# Fitting an antibody to a greasy patch with a charged rim

The site on this DUF2653 domain-containing protein from Bacilli posed a mixed chemical problem. Its helices displayed phenylalanine, methionine and leucine beside charged side chains, with more polar groups on nearby strands. Burying oily surface generally helps a binder, but pulling water away from polar groups carries a cost.

Target sequence: MEKLTLLEQDLINAVCLFHAKFKNTAPEDVEVELMYDDVAGYSAEAFYNGQLDVYNSVNFIMALRLYIDEQLGRDSMSARISLAIDDEEGMIAHVEF

Starting antibody Fv: VH: EVQLVQSGAEVKKPGSSVKVSCKASGYTNNVYWIHWVRQAPGQGLEWIGEIFVYWEDTKYNQKFKDRATLTVDKSTSTAYMELSSLRSEDTAVYYCARSPPPDHSSGFDVWGQGTLVTVSS VL: DIQMTQSPSSVSASVGDRVTITCKASQSIDDELAWYQQKPGKSPKLLIYKAGNLGSGVPSRFSDSGSGTDFTLTISSLQPEDFATYFCQQLYDDPWTFGGGTKVEIK

In silico complex, binder last:
């Protein structure tokens, strides 16, 4: 039973990497904003080349799973991922294997 | 350049099954959906289902969920659509198509050439 | 399921004409609509997605407008290669349903 916390910059990096992969561009070229809404929940916006794309909570988690698989070398499919707002760290993700 | 190449035309009897292949080339990663769409003669386009290649997760149009099976062989970059219990109204051209993340709102940007499946008694 | 109603079913036009095709959704789909071109014997080709985003290699004479339920595709000056059938598709909620198509023919 292993636990890990992804910090706000990790979440931004996950969306940047995910978006860059399908746009065939560098992660540095993607601008990401993390968002929370009481109704819609957690989301992210990726901006690249004049286009804004929205990652709803399902697709945001998808980006995090790819990050866990590829950047952290862990099995994301066996992981439970939950997003939260931390008073000091901003938006974070709790990952339990 | 990314291309999708499908298997050849098939003639089937009612009650049988068909399995259509869709081979991808020019891909640099597995992070995309393959969709299956059919077009009956004189009719429009109908979405059958999708598979996300990286995790092999599937979603089906409820109309087809009991008869359609989508799979992928990542080692050969080939997606498959199997449709069982065929009837004459299943006669159509079957297409595979790609969509990239984050969701489907970017449209289906690459299409296979189509596979004619004819179901006749 | 979200129904997509496309009109007209066909249009007769000449090179240089402005052609407008409409697509109506049975419920709001925000801006999550794509347009495709299909020539006889060929697979569909993505023209426009998510309001105003041109597909790869698509000329600027193709444009769209609308949001919510009412959408249009406009070809500002019809070219010989534009005679084809055009489909809309909603990408808001599965199943990803298509319109019935509009055939653009030589007058």
């Amino acid at each position: 039973m292993e636990k890990l916390t992804l910090l706000e910059q990790d979440l931004i990096n996950a969306v940047c990497l995910f978006h860059a992969k399908f746009k065939n561009t560098a992660p540095e070229d993607v601008e990401v904003e993390l968002m929370y809404d009481d109704v819609a929940g957690y989301s992210a916006e990726a901006f690249y080349n004049g286009q804004l794309d929205v990652y709803n909570s399902v697709n945001f988690i998808m980006a995090l799973r790819l990050y866990i698989d590829e950047q952290l070398g862990r099995d994301s499919m066996s992981a439970r991922i939950s997003l939260a707002i931390d008073d000091e760290e901003g938006m974070i993700a709790h990952v339990e294997f | 350049e990314v291309q999708l190449v499908q298997s050849g035309a098939e003639v089937k009897k009612p009650g049988s099954s068909v399995k259509v292949s869709c081979k991808a080339s020019g891909y640099t990663n597995n992070v995309y959906w393959i969709h299956w769409v059919r077009q009956a003669p004189g009719q429009g386009l109908e979405w059958i289902g999708e598979i996300f290649v990286y995790w092999e997760d599937t979603k089906y149009n409820q109309k087809f969920k009991d008869r359609a099976t989508l799979t992928v062989d990542k080692s050969t970059s080939t997606a498959y659509m199997e449709l069982s219990s065929l009837r004459s109204e299943d006669t159509a051209v079957y297409y595979c198509a790609r969509s990239p993340p984050p969701d489907h709102s970017s449209g289906f940007d690459v299409w296979g050439q189509g596979t004619l499946v004819t179901v006749s008694s | 399921d979200i129904q997509m109603t496309q009109s007209p079913s066909s249009v007769s036009a000449s090179v240089g004409d402005r052609v407008t095709i409409t697509c109506k959704a049975s419920q709001s789909i925000d801006d999550e609509l794509a347009w495709y071109q299909q020539k006889p014997g060929k697979s569909p080709k993505l023209l426009i997605y998510k309001a105003g985003n041109l597909g790869s290699g698509v000329p600027s004479r193709f444009s769209d407008s609308g949001s919510g339920t009412d959408f249009t595709l406009t070809i500002s000056s019809l070219q010989p290669e534009d005679f084809a059938t055009y489909f809309c598709q909603q990408l808001y909620d599965d199943p990803w349903t298509f319109g019935g198509g509009t055939k653009v023919e030589i007058k």

All structures and outcomes here were predicted by computation, and none was measured. Each step mutated the template, meaning the best design so far. Antibody residues are marked HC (heavy chain) or LC (light chain), and unmarked residues belong to the target. Numbering is sequential along each chain.

## Step 1: HC 29 and 55

Predicted affinity improved after N to S at HC position 29 and W to F at HC position 55. HC S29 stayed against K21 and added a hydrogen bond to its backbone. HC F55 lost the tryptophan's hydrogen bond to D69 but still covered M62, R65, L66 and M77. Neither mutation could be credited alone, and both entered the template.

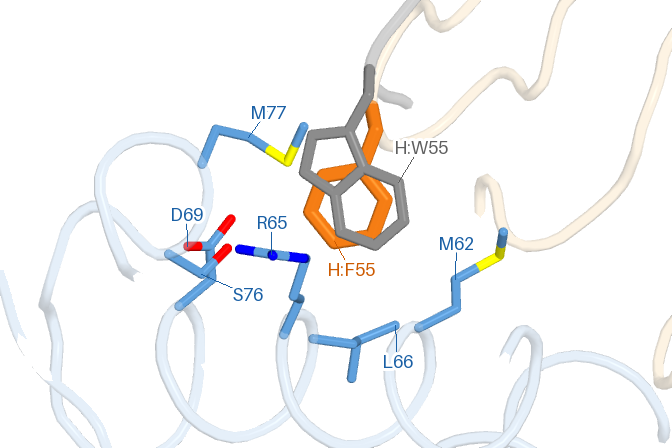
W to F at HC position 55 beside M62, R65, L66, D69 and M77, with the old side chain gray, the new one orange and target residues blue. These views use one predicted model apiece and draw its polar contacts as dashes; some don't hold up in repeat predictions, and the text doesn't count them.

## Step 2: HC 54 and 57

The effect of Y to Q at HC position 54 with D to I at HC position 57 was to reduce predicted binding. HC Y54 had touched L66, D69 and E70, hydrogen bonding to the last, whereas glutamine kept only L66. HC 57 remained peripheral, so the missing tyrosine seemed the likelier cause. The template stood.

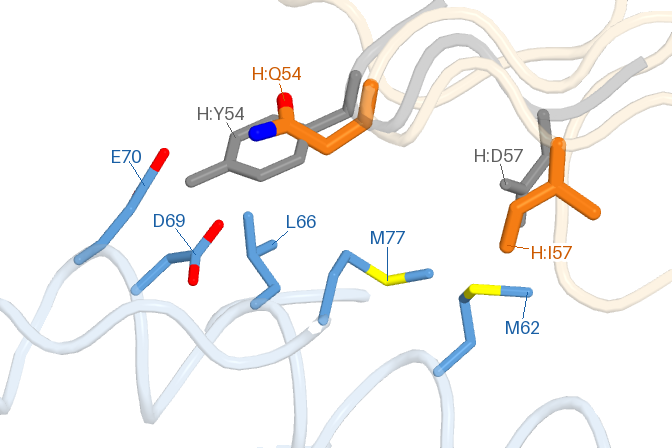
Y to Q at HC position 54 and D to I at HC position 57, near M62, L66, D69, E70 and M77.

## Step 3: HC 55 and 103

With F to N at HC position 55 and D to L at HC position 103, modelled engagement of the target waned sharply. HC N55 merely grazed M77, leaving the rest of the ring's patch, and HC F52 lost M62. A backbone hydrogen bond from HC L103 to N59 apparently could not compensate, and both mutations were dropped.

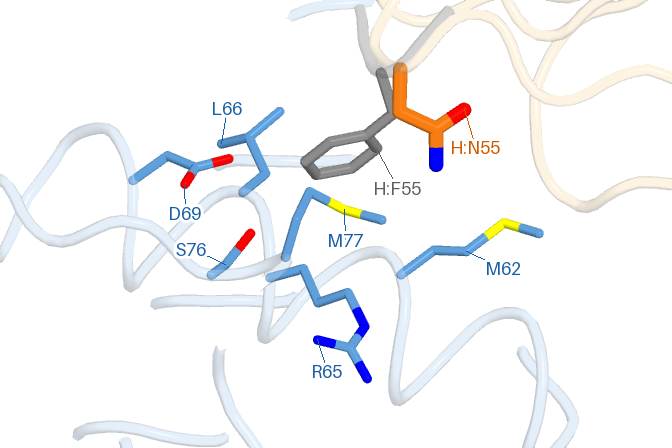
F to N at HC position 55, near M62, R65, L66 and M77.

## Step 4: HC 31 and 55

V to E at HC position 31 and F to Q at HC position 55 made predicted binding much weaker. HC V31 had rested against F18 and K21, and HC F55 against the patch around M62. This variant could not be placed reliably and was discarded. Making two hydrophobic contacts polar was a plausible cause.

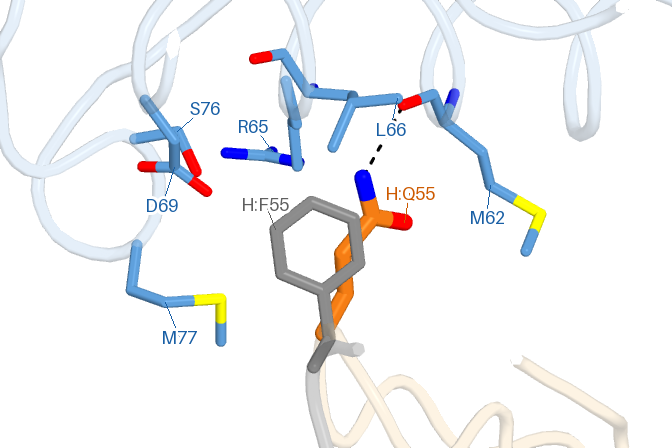
F to Q at HC position 55, near M62, R65, L66 and M77.

## Step 5: HC 33 and 55

Computed affinity fell after W to F at HC position 33 and F to W at HC position 55. HC W55 kept the ring contacts and recovered the D69 hydrogen bond, but the smaller HC F33 hardly reached M62, where tryptophan had packed. Either mutation could have been responsible, and neither was kept.

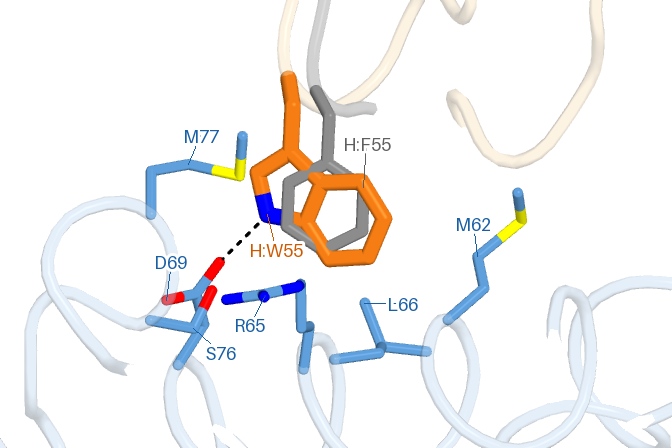
F to W at HC position 55, near M62, R65, L66, D69 and M77.

## Step 6: HC 54 and 55

What Y to F at HC position 54 and F to R at HC position 55 did to predicted binding was reduce it greatly. No dependable complex emerged, and the template stayed. The pair removed the hydroxyl that bonded to E70 and introduced a positive charge where a ring had met hydrophobic residues and R65, both potentially costly changes.

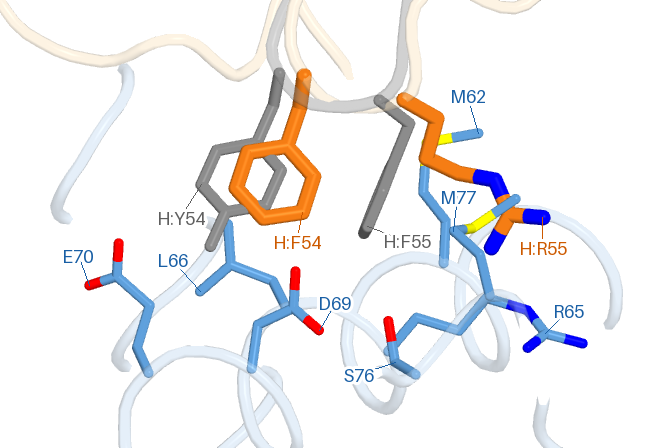
Y to F at HC position 54 and F to R at HC position 55, laid onto the earlier design's pose near M62, R65, L66 and E70.

## Step 7: HC 52

After F to Y at HC position 52, predicted engagement fell steeply. HC F52 had contacted F18 and M62, while the tyrosine variant had no trustworthy placement and was rejected. The only addition was a hydroxyl, suggesting that this spot lacked either room or a polar partner for it.

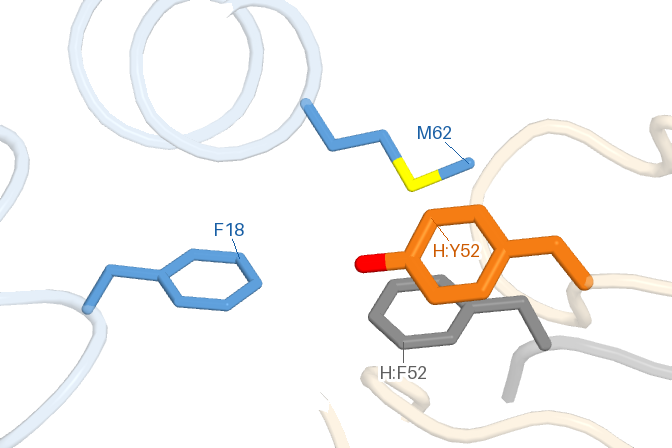
F to Y at HC position 52, near F18 and M62.

## Step 8: HC 31

V to L at HC position 31 made predicted binding much stronger. Leucine kept valine's contacts with F18 and K21 and also reached L66, so its extra length probably bridged the hydrophobic surface better. Nearby, HC Y54 gained a hydrogen bond to D69, while HC S29 lost its bond to K21. This variant became the template.

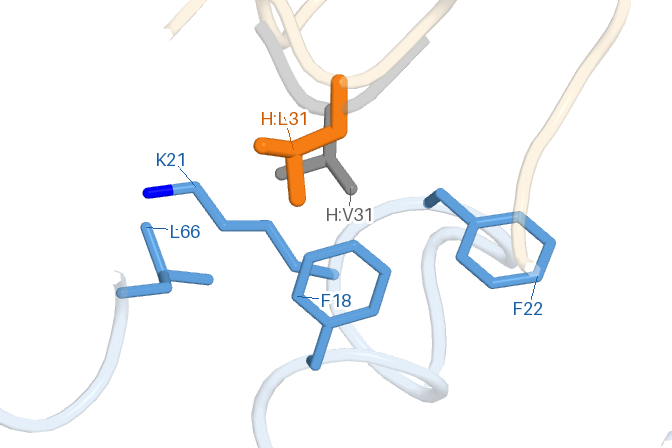
V to L at HC position 31, near F18, K21, F22 and L66.

## Step 9: HC 31

Expected affinity dropped sharply after L to N at HC position 31, and the binding geometry became uncertain. Asparagine is close to leucine in size, but its amide prefers water or hydrogen bonds, presumably a poor match for F18 and L66. Leucine stayed.

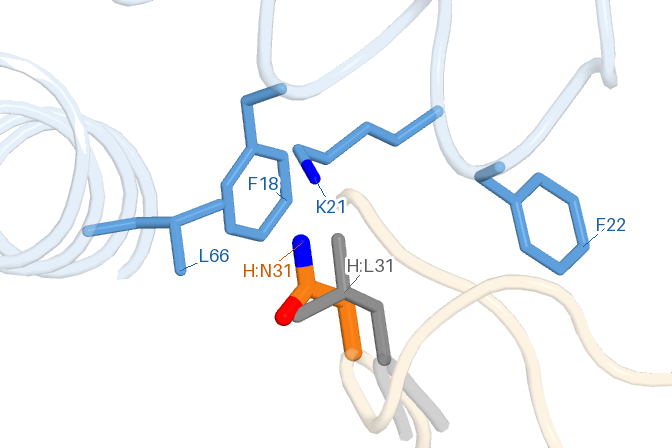
L to N at HC position 31, near F18, K21, F22 and L66.

## Step 10: HC 31 and 103

The effect of L to F at HC position 31 with D to I at HC position 103 was a large loss of predicted binding. HC F31 still met F18, K21 and L66, and HC 103 remained marginal, though HC S29 lost K21. These contacts did not explain so large a drop. Neither mutation was retained.

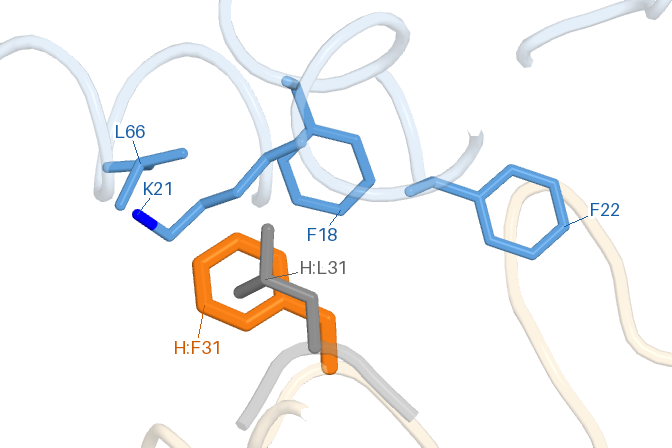
L to F at HC position 31, near F18, K21, F22 and L66.

## Step 11: HC 31 and 57

With L to V at HC position 31 and D to T at HC position 57, computed engagement waned. Valine again fell short of L66, while threonine, like aspartate, only brushed M77. Given step 8, the shortening at HC 31 was the likely cause. The template was unchanged.

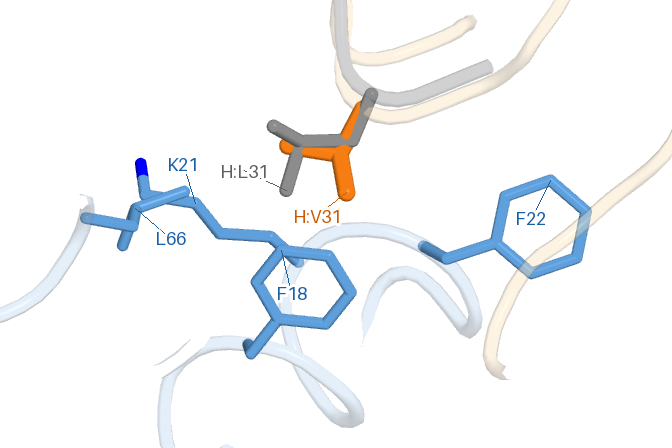
L to V at HC position 31, near F18, K21, F22 and L66.

## Step 12: HC 28 and 102

T to Y at HC position 28 and P to F at HC position 102 made modelled binding weaker. HC Y28 firmed up a faint contact with N24. HC F102 added H19 and F22 to proline's contacts with D53 and Y55, but lost the backbone hydrogen bond to N59. That bond or proline's rigidity may have outweighed the extra surface, and the pair was dropped.

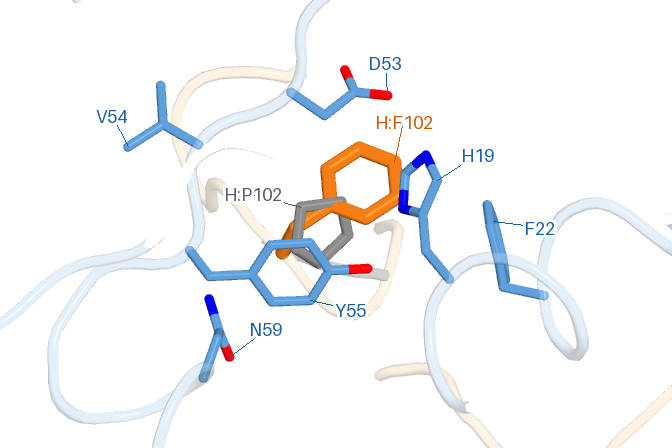
P to F at HC position 102, near H19, F22, D53, Y55 and N59.

## Step 13: HC 52 and 54

Predicted affinity was greatly reduced after F to W at HC position 52 and Y to R at HC position 54. With no credible complex, the variant was set aside. Tryptophan may have crowded M62, and arginine, despite the acidic neighbours, may not have replaced tyrosine's packing against L66 and hydrogen bond to D69.

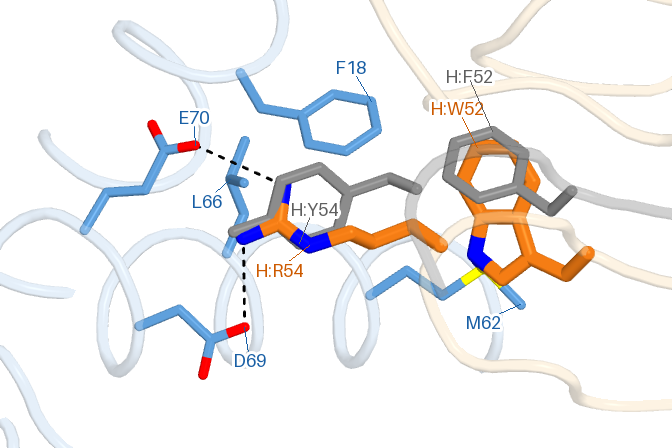
F to W at HC position 52 and Y to R at HC position 54, near F18, M62, L66, D69 and E70.

## Step 14: HC 101 and 103

What P to V at HC position 101 and D to Y at HC position 103 did was cut predicted binding severely. Valine kept F18 but traded F22 for Y55, and HC 103 stayed at the fringe. HC L31 also lost F18, hinting at a shift beyond the mutated loop. The template stood.

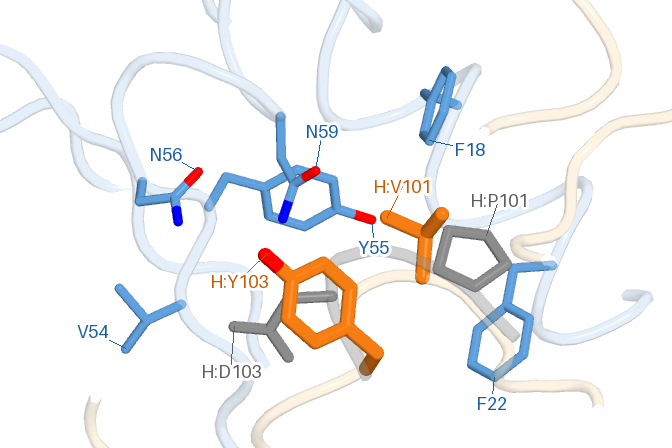
P to V at HC position 101 and D to Y at HC position 103, near F18, F22, Y55, N56 and N59.

## Step 15: HC 57 and 106

With D to T at HC position 57 and S to Y at HC position 106, predicted engagement intensified. HC S106 had made no lasting contact, whereas tyrosine lay against Q51 and D53 and hydrogen bonded to both. HC 57 still only skimmed M77. The tyrosine's reach offered a plausible explanation, but it was never tested alone. Both mutations were carried forward.

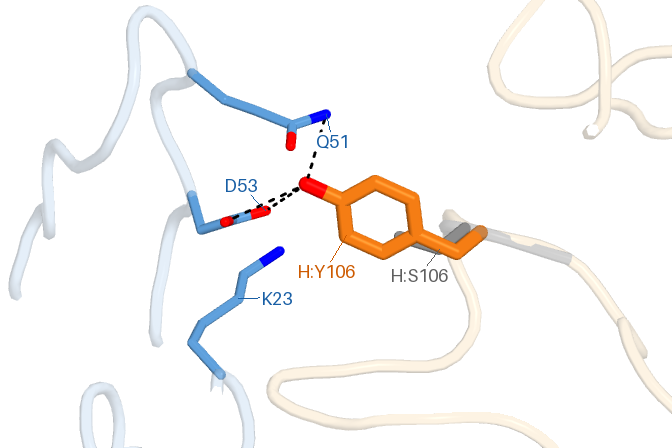
S to Y at HC position 106, near K23, Q51 and D53.

## Step 16: HC 31 and 106

L to D at HC position 31 and Y to F at HC position 106 made expected binding far weaker. The complex could not be modelled reliably, and neither mutation was kept. Likely liabilities were a charge where leucine had met F18, F22 and L66, and the loss of the hydroxyl facing Q51 and D53.

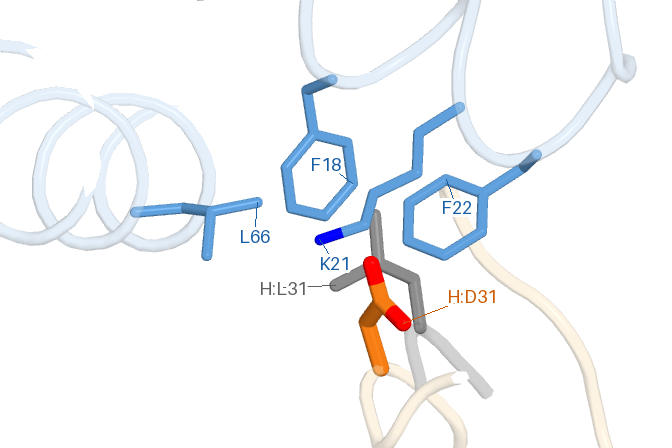
L to D at HC position 31, near F18, K21, F22 and L66.

## The final design

The best design came from step 15, with a confidently modelled interface and predicted binding far better than the start's. Its new residues were HC S29, HC L31, HC F55, HC T57 and HC Y106.

Final sequence: VH: EVQLVQSGAEVKKPGSSVKVSCKASGYTSNLYWIHWVRQAPGQGLEWIGEIFVYFETTKYNQKFKDRATLTVDKSTSTAYMELSSLRSEDTAVYYCARSPPPDHSYGFDVWGQGTLVTVSS VL: DIQMTQSPSSVSASVGDRVTITCKASQSIDDELAWYQQKPGKSPKLLIYKAGNLGSGVPSRFSDSGSGTDFTLTISSLQPEDFATYFCQQLYDDPWTFGGGTKVEIK

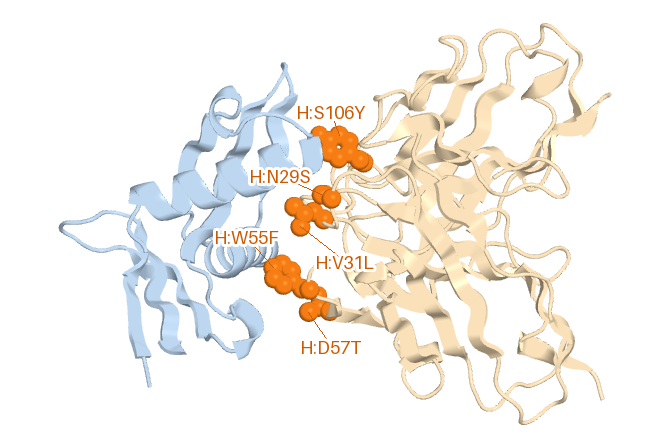
The whole final complex, with the target pale blue, the binder pale orange and side chains that differ from the start as orange spheres.

## What this target wants

The predictions favored a closely fitted hydrophobic centre supplied by the heavy chain. The clearest preference was leucine at HC 31, spanning F18, K21, F22 and L66. The rings of HC W33, HC F52 and HC F55 gathered around M62, while HC P101 covered F18 and F22, and HC P102 met D53 and Y55 with its backbone bonded to N59.

At the rim, they favored tyrosines that could both pack and hydrogen bond: HC Y54 toward D69 and E70, and HC Y106 toward Q51 and D53.

They argued against polar or charged side chains at HC 31 and HC 55, anything larger than phenylalanine at HC 52, and replacing HC P101 or HC P102, although much of that evidence came from paired mutations.